# Side-chain requirements of a minibinder against phosphoribosyl-dephospho-CoA transferase

A surface made of loops, strands and helical turns poses an awkward chemical problem for a helical binder. Its nonpolar side chains must be covered closely, while any backbone or charged group removed from water needs a new partner. The site considered here, on a phosphoribosyl-dephospho-CoA transferase from Streptosporangiaceae, is of this kind, mixing valines, leucines, prolines and a phenylalanine with histidines and charged residues.

Target sequence: MAVTMAVTMAVTMKATTRPHDLLRLTGSAALGTVLTTVLPHWARASLTACPWVVVRRAPHPPGLIPVGVRGPGRSRRHAMFVPAGSVVLRVSPEELAGRRPRLSRLAATVSAVAVRLADEMGGEAVWGPVGSVGFELATGHPATHPESDLDLLIRAPHRIEPATAARLAAALTALPSVVDCQLETPCGGISLNEWAGGRRPVMARTCDGPELVDDPWARG

Starting sequence of the 68-residue minibinder: STEGMTKEQIAELVKENLRGFLKALKEGNEKDHPKYSKRFNQSLEDYWKKIRNAEEWFKLLAEFEKIA

Predicted complex (target, then binder):
Amino acid sequence: MAVTMAVTMAVTMKATTRPHDLLRLTGSAALGTVLTTVLPHWARASLTACPWVVVRRAPHPPGLIPVGVRGPGRSRRHAMFVPAGSVVLRVSPEELAGRRPRLSRLAATVSAVAVRLADEMGGEAVWGPVGSVGFELATGHPATHPESDLDLLIRAPHRIEPATAARLAAALTALPSVVDCQLETPCGGISLNEWAGGRRPVMARTCDGPELVDDPWARG
Amino acid sequence: STEGMTKEQIAELVKENLRGFLKALKEGNEKDHPKYSKRFNQSLEDYWKKIRNAEEWFKLLAEFEKIA
């Protein structure tokens, strides 16, 4: 019975949960399993202060979601699995695109990105901030600093022509903040700059790790 | 690296990493906590990659209760 319920929830969460989604975890029940007790001291402290994790792109068993815990500072991350039943809220990057970052430089950059994406890809473009900006916008907990870059995700289920990618990449370099843009394609996450540059194959970040692909849209 | 390891070898590595973490915890060895946590989670991920089978997965999870 418990295994059947866990498998059902895993399938449901997999269908709606995607890499870069932000998940708020329940405070006590999920943290009582072996999978959630094998934590470095700093990761436990981080989750106590801010019980949010970021969905990773990784293979995972049924009923579990691969996530990363953000630590203090720029480089601390802890990869782990969490039970799907421990999730009380999910926020996607595209839900954050309309929110205003605390720092005015980042707010100006997000606003400019919205204009440039509409210009190059139409008003139906699906995108949002990820990284520190996305985390802060979703959680309300400080994660950005005056030198923070803007990390972007664009949902790209359909091929983006290299010329369009090149125009977008160029437009993003003119903005008030450094913008690091990833395209979510059927084959995985790829760098906008790499695709725009025209060299092939490109590196796709897949569930099974990095893979070189000639056409990120060939499978889909 | 678990490349070239059998599923049995990876399962034993996962359990070894869990024992290492619990030993470090018991001894108050804060330096080794992150090391064993990272190794445990990586080897666990590697195990799933190798087996891709829910029955084998839950079998391993059940063994953790004997260790913890």

All structures and outcomes described here are computed predictions, unverified by experiment. Each mutant is compared with the template, meaning the best design up to that point, and every replacement is in the binder.

## Helix 3 and the proline-rich loop

F64L, in helix 3, is predicted to stabilize the complex greatly. Both the phenylalanine and the leucine rest against target V34, so the difference appears around them. Binder L61 now meets target L35, and binder E65 contacts target V34 and hydrogen bonds to its backbone, while binder K49 loses touch with target D208. The smaller side chain probably lets the helix settle more closely. This mutant becomes the template.

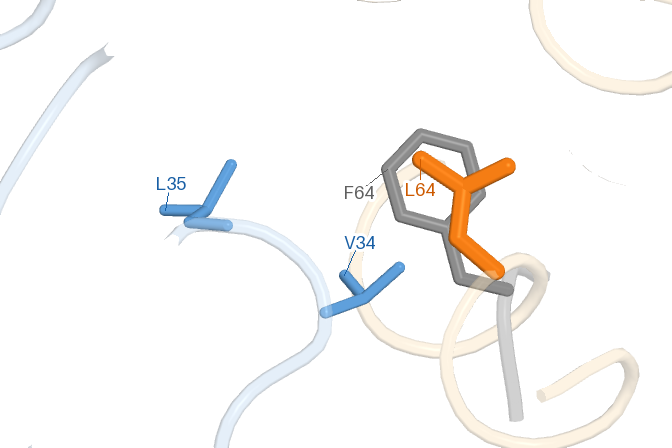
F64L beside target V34 and L35, with the old side chain in gray, the new one in orange and target residues in blue. Dashes in these pictures mark polar contacts in a single prediction; the text counts only contacts that most of the models share.

W48D, in helix 2, shows a large loss in predicted affinity. The tryptophan lies along the target loop of P59, H60, P61 and P62 and hydrogen bonds to the H60 backbone. With aspartate, the binder cannot be placed reliably. A short carboxylate can neither cover proline rings nor donate a hydrogen bond, which plausibly accounts for the loss.

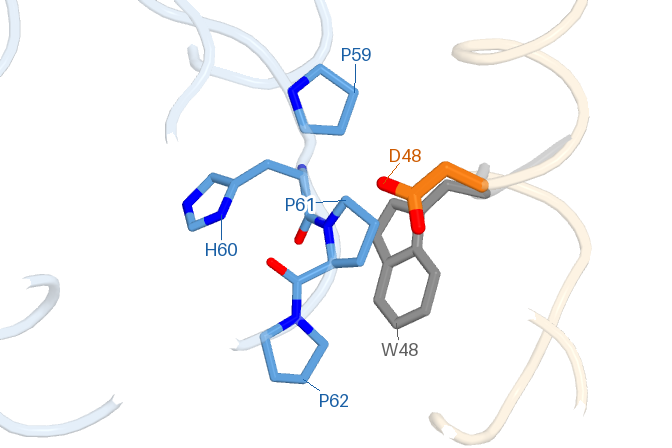
W48D laid onto the template's pose, with target P59, H60, P61 and P62.

The E65K mutant is dropped, as it is expected to bind far worse. In the template, this helix 3 glutamate lies against target T33 and V34 and hydrogen bonds to the V34 backbone. Lysine reverses the charge and cannot accept a hydrogen bond, and either change may explain why no dependable binding geometry emerges.

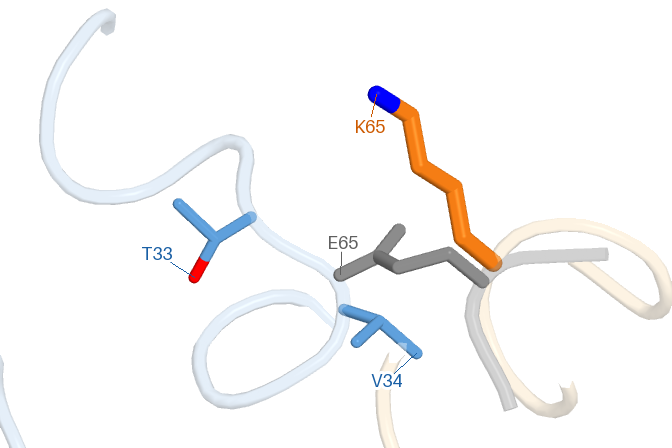
E65K beside target T33 and V34.

All told, the W57I mutant binds much more weakly in the prediction. The tryptophan, also in helix 3, spans target P61, L64 and F81, bridging the proline-rich loop and the neighbouring strands. Isoleucine leaves the binder's position uncertain. Nonpolar character alone seems insufficient here, perhaps because a short, branched side chain lacks the reach and flat face of a ring.

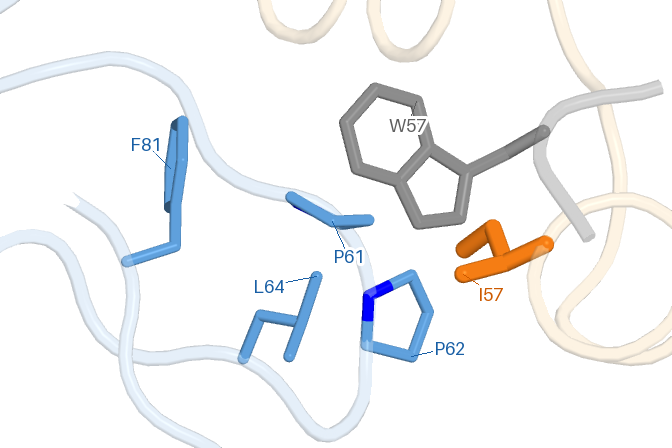
W57I among target P61, P62, L64 and F81.

## Helices 1 and 2 and their adjoining loops

The computed outcome of L18Q is a large loss of binding. This helix 1 leucine touches target V34, whereas the glutamine mutant has no well-defined placement. An amide is costly to bury without a partner, and it could disturb either that contact or the packing of the binder's own helices.

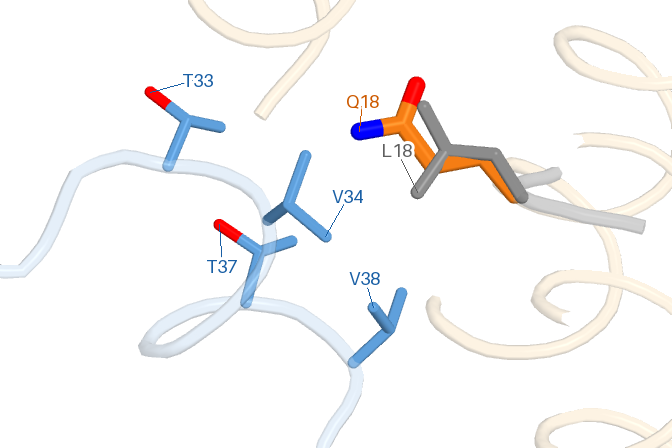
L18Q near target T33, V34, T37 and V38.

W48Y is predicted to destabilize the complex severely. Although tyrosine is aromatic, the fit along target P59 to P62 gives way to an uncertain arrangement. The loop appears to need something particular to tryptophan, probably its larger ring surface or the position of the NH group that bonds to the backbone of target H60.

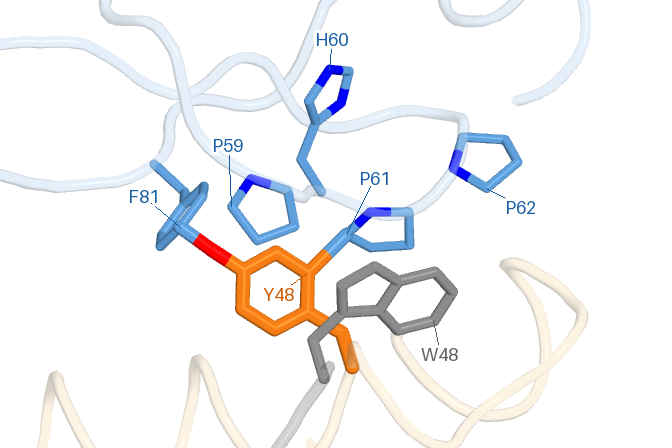
W48Y beside target P59, H60, P61, P62 and F81.

E30I, in the loop between helices 1 and 2, brings a large loss in modelled affinity. The glutamate only grazes target H41. Isoleucine makes fuller contact with it, but binder H33 loses its own packing against that residue. This exchange does not readily explain so large an effect, though it shows that a new nonpolar contact need not improve a design.

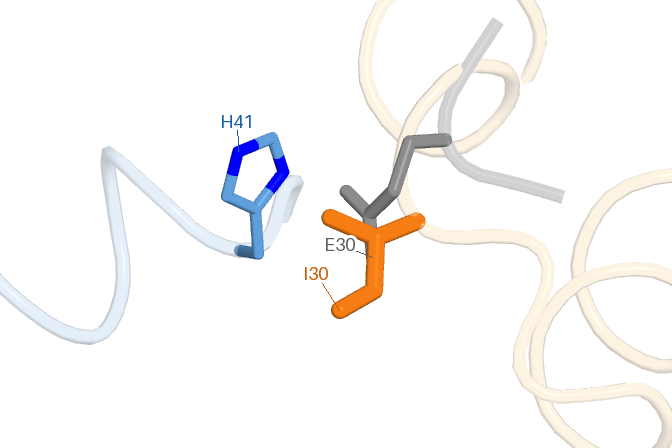
E30I next to target H41.

The S37Y mutant is set aside, with far worse predicted binding. The serine, in helix 2, sits close against target L39 and P40, and with tyrosine no convincing complex forms. The likely cause is crowding, since a helix that passes so near the target leaves little room for a phenol ring.

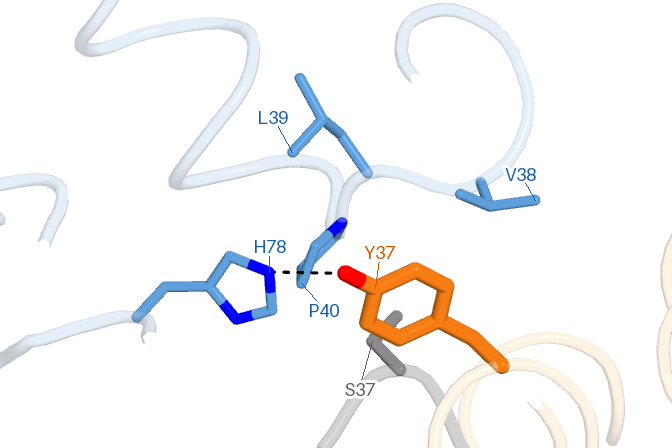
S37Y among target V38, L39, P40 and H78.

## The salt bridges

R52Y, in the loop after helix 2, gives a mutant expected to bind much more weakly. The arginine forms a salt bridge with target D208. Tyrosine has no positive charge to offer the aspartate, which may be why the binder no longer takes up a clear position.

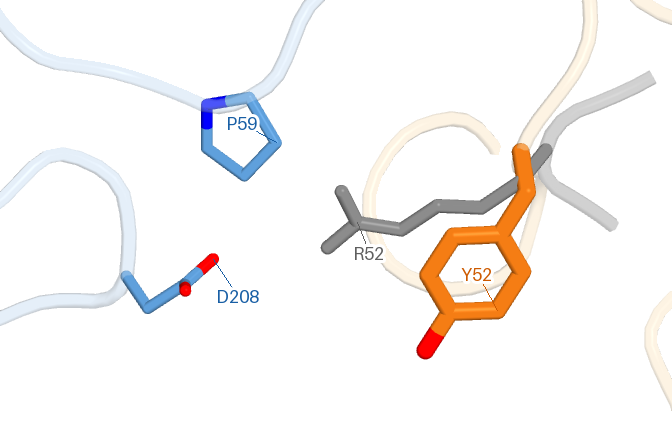
R52Y near target P59 and D208.

The predicted outcome of R52K is also a large loss of binding. Lysine keeps the charge, yet the arrangement that paired this position with target D208 is not reliably recovered. Charge alone therefore seems inadequate. Arginine reaches farther, and its flat guanidinium group can engage both oxygens of a carboxylate.

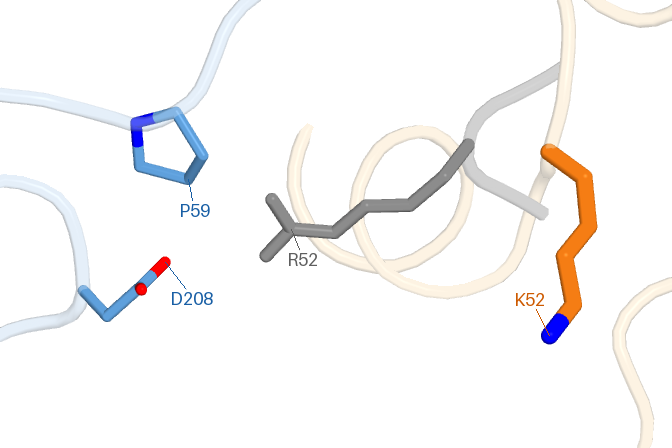
R52K superimposed on the template's pose, with target P59 and D208.

E45S, in helix 2, strongly destabilizes the modelled complex. The glutamate forms a salt bridge with target R56 and leans against target F81, whereas serine keeps no consistent contact. It is presumably too short to reach either partner. Because both interactions disappear together, their contributions cannot be separated.

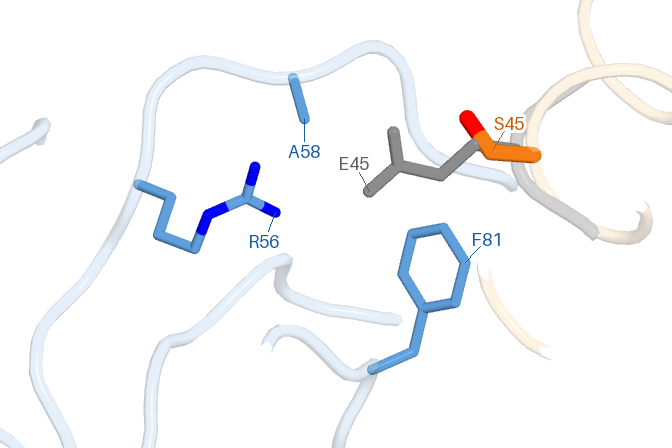
E45S beside target R56, A58 and F81.

## The two ends of helix 2

H33E, near the start of helix 2, shows a gain in predicted affinity. Histidine and glutamate both contact target P40 and H41 and hydrogen bond to the H41 backbone, so the contacts do not explain the gain. One possibility is that a negative charge suits the amino end of the helix. The replacement joins F64L in the template.

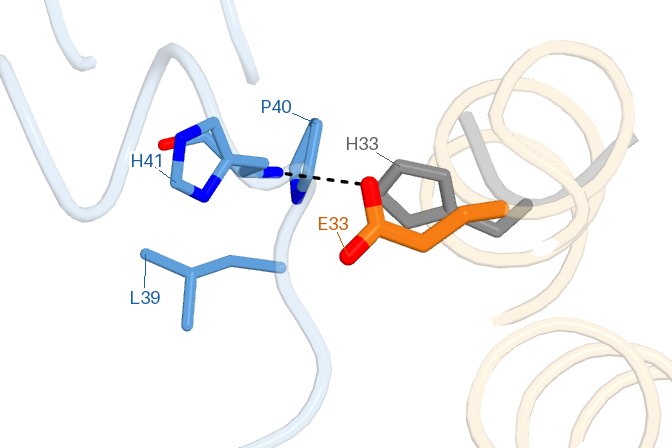
H33E beside target L39, P40 and H41.

R52Y, made on this new template, is again dropped for far worse predicted binding. As before, the salt bridge to target D208 is removed and the binder's placement becomes doubtful. The improvement at the opposite end of the helix evidently does not compensate.

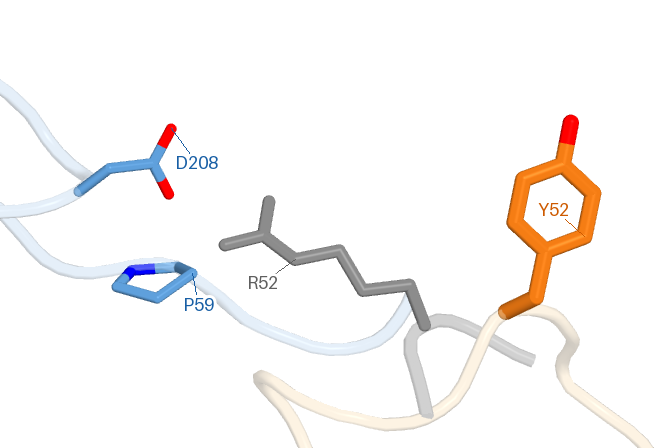
R52Y laid onto the pose of the template carrying H33E, with target P59 and D208.

## The surface around target F81

Overall, the L44Y mutant is computed to bind much more weakly. The leucine, midway along helix 2, presses against target F81, while tyrosine yields no trustworthy complex. Although two aromatic rings can pack well, this space may be too tight for tyrosine or may leave its hydroxyl buried without a partner.

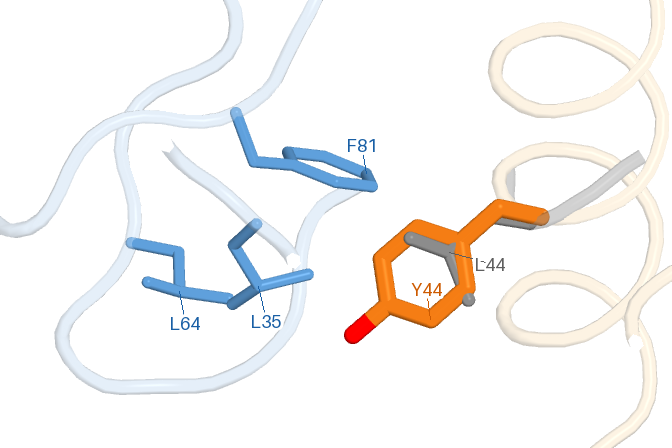
L44Y overlaid on the template's pose, with target L35, L64 and F81.

The predicted outcome of W57F is a gain in binding. Phenylalanine preserves the contacts with target P61, L64 and F81. Nearby, binder A54 now reaches target P62 and binder F58 meets target P61 and L64, although binder L18 parts from target V34. Read alongside W57I, this suggests that the position needs an aromatic face, and that a smaller ring lets its neighbours in helix 3 approach. W57F is carried into the template.

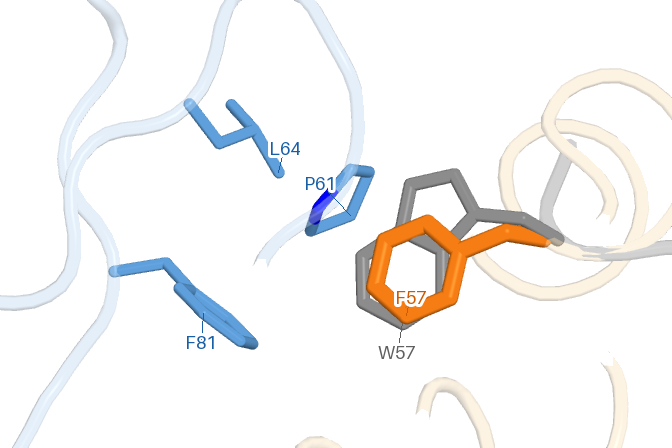
W57F among target P61, L64 and F81.

W48A is expected to destabilize the complex greatly. Alanine gives up the contacts with target P59 to P62, including the backbone hydrogen bond, and touches target F81 instead as the binder shifts. Binder L18 and F21 gain contacts with target V34 and T37, respectively, and binder S37 hydrogen bonds to the backbone of target V38, but binder E33 leaves target P40 and H41. As with aspartate and tyrosine, the result suggests that tryptophan helps set the position of the whole binder.

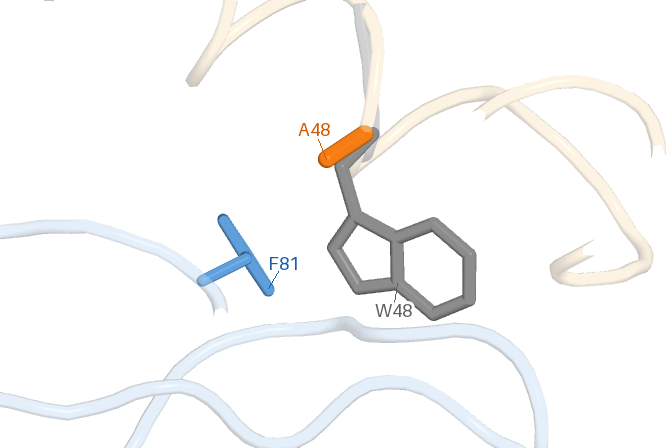
W48A beside target F81, with the template laid onto the mutant's pose.

## The edge at target P40 and H41

E33T shows essentially no change in predicted affinity. Threonine does not maintain the glutamate's contacts with target P40 and H41 or the backbone hydrogen bond. Elsewhere, binder L18, F21 and S37 gain contacts with target V34, L39 and V38, respectively, while binder N41 loses its hydrogen bond to the backbone of target V38 and binder F58 separates from target P61. These changes may cancel. Alternatively, the contacts at position 33 may matter little, and H33E may have helped chiefly by removing histidine. The template keeps glutamate.

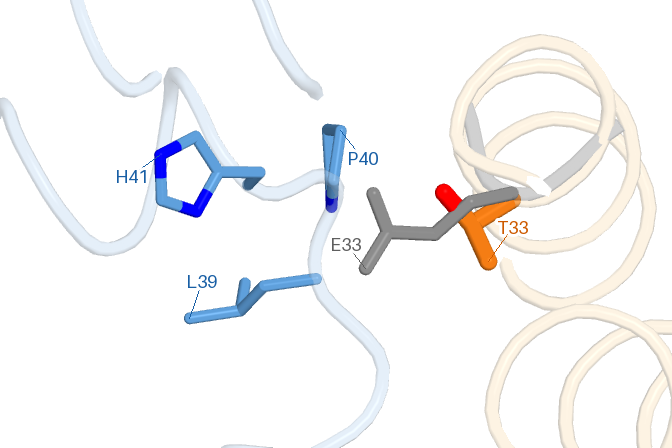
E33T near target L39, P40 and H41.

## The interface as a whole

The best design of the series carries F64L, H33E and W57F. It is predicted to bind far better than the starting design, and its interface is modelled with confidence.

Final sequence: STEGMTKEQIAELVKENLRGFLKALKEGNEKDEPKYSKRFNQSLEDYWKKIRNAEEFFKLLAELEKIA

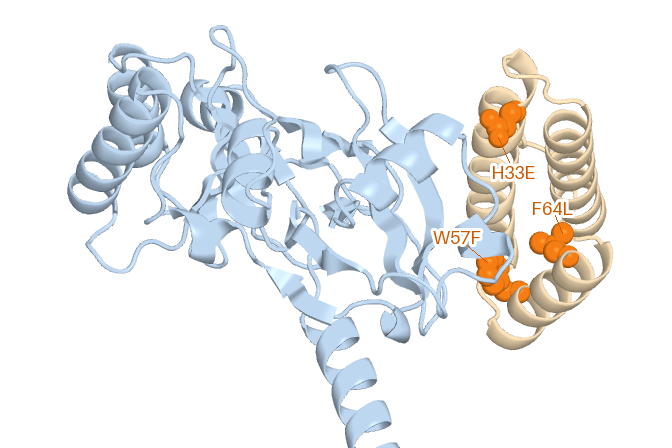
The final complex, with the target in pale blue, the binder in pale orange and the side chains introduced by H33E, W57F and F64L as orange spheres.

The predictions favor a binder that covers the target's proline-rich loop and F81 with closely fitted nonpolar side chains: tryptophan at 48, phenylalanine at 57 and leucine at 44. Near target V34, they favor leucine over phenylalanine at binder position 64, and leucine over glutamine at 18. Moderately smaller side chains at 57 and 64 appear to bring more of helix 3 into contact.

Around these nonpolar contacts, the preferred polar residues are glutamate at 45 for target R56, arginine at 52 for target D208, and glutamate at 65 for the backbone of target V34. Binder position 33 is more tolerant, accepting glutamate or threonine about equally, while position 30 is better left as glutamate than made isoleucine.

The predictions argue against bulky rings at 37 and 44, against isoleucine in place of the ring at 57, and against removing or reversing the charges at 45, 52 and 65. They also caution against trusting chemical resemblance, since tyrosine for tryptophan at 48 and lysine for arginine at 52 both carry a large expected cost in binding.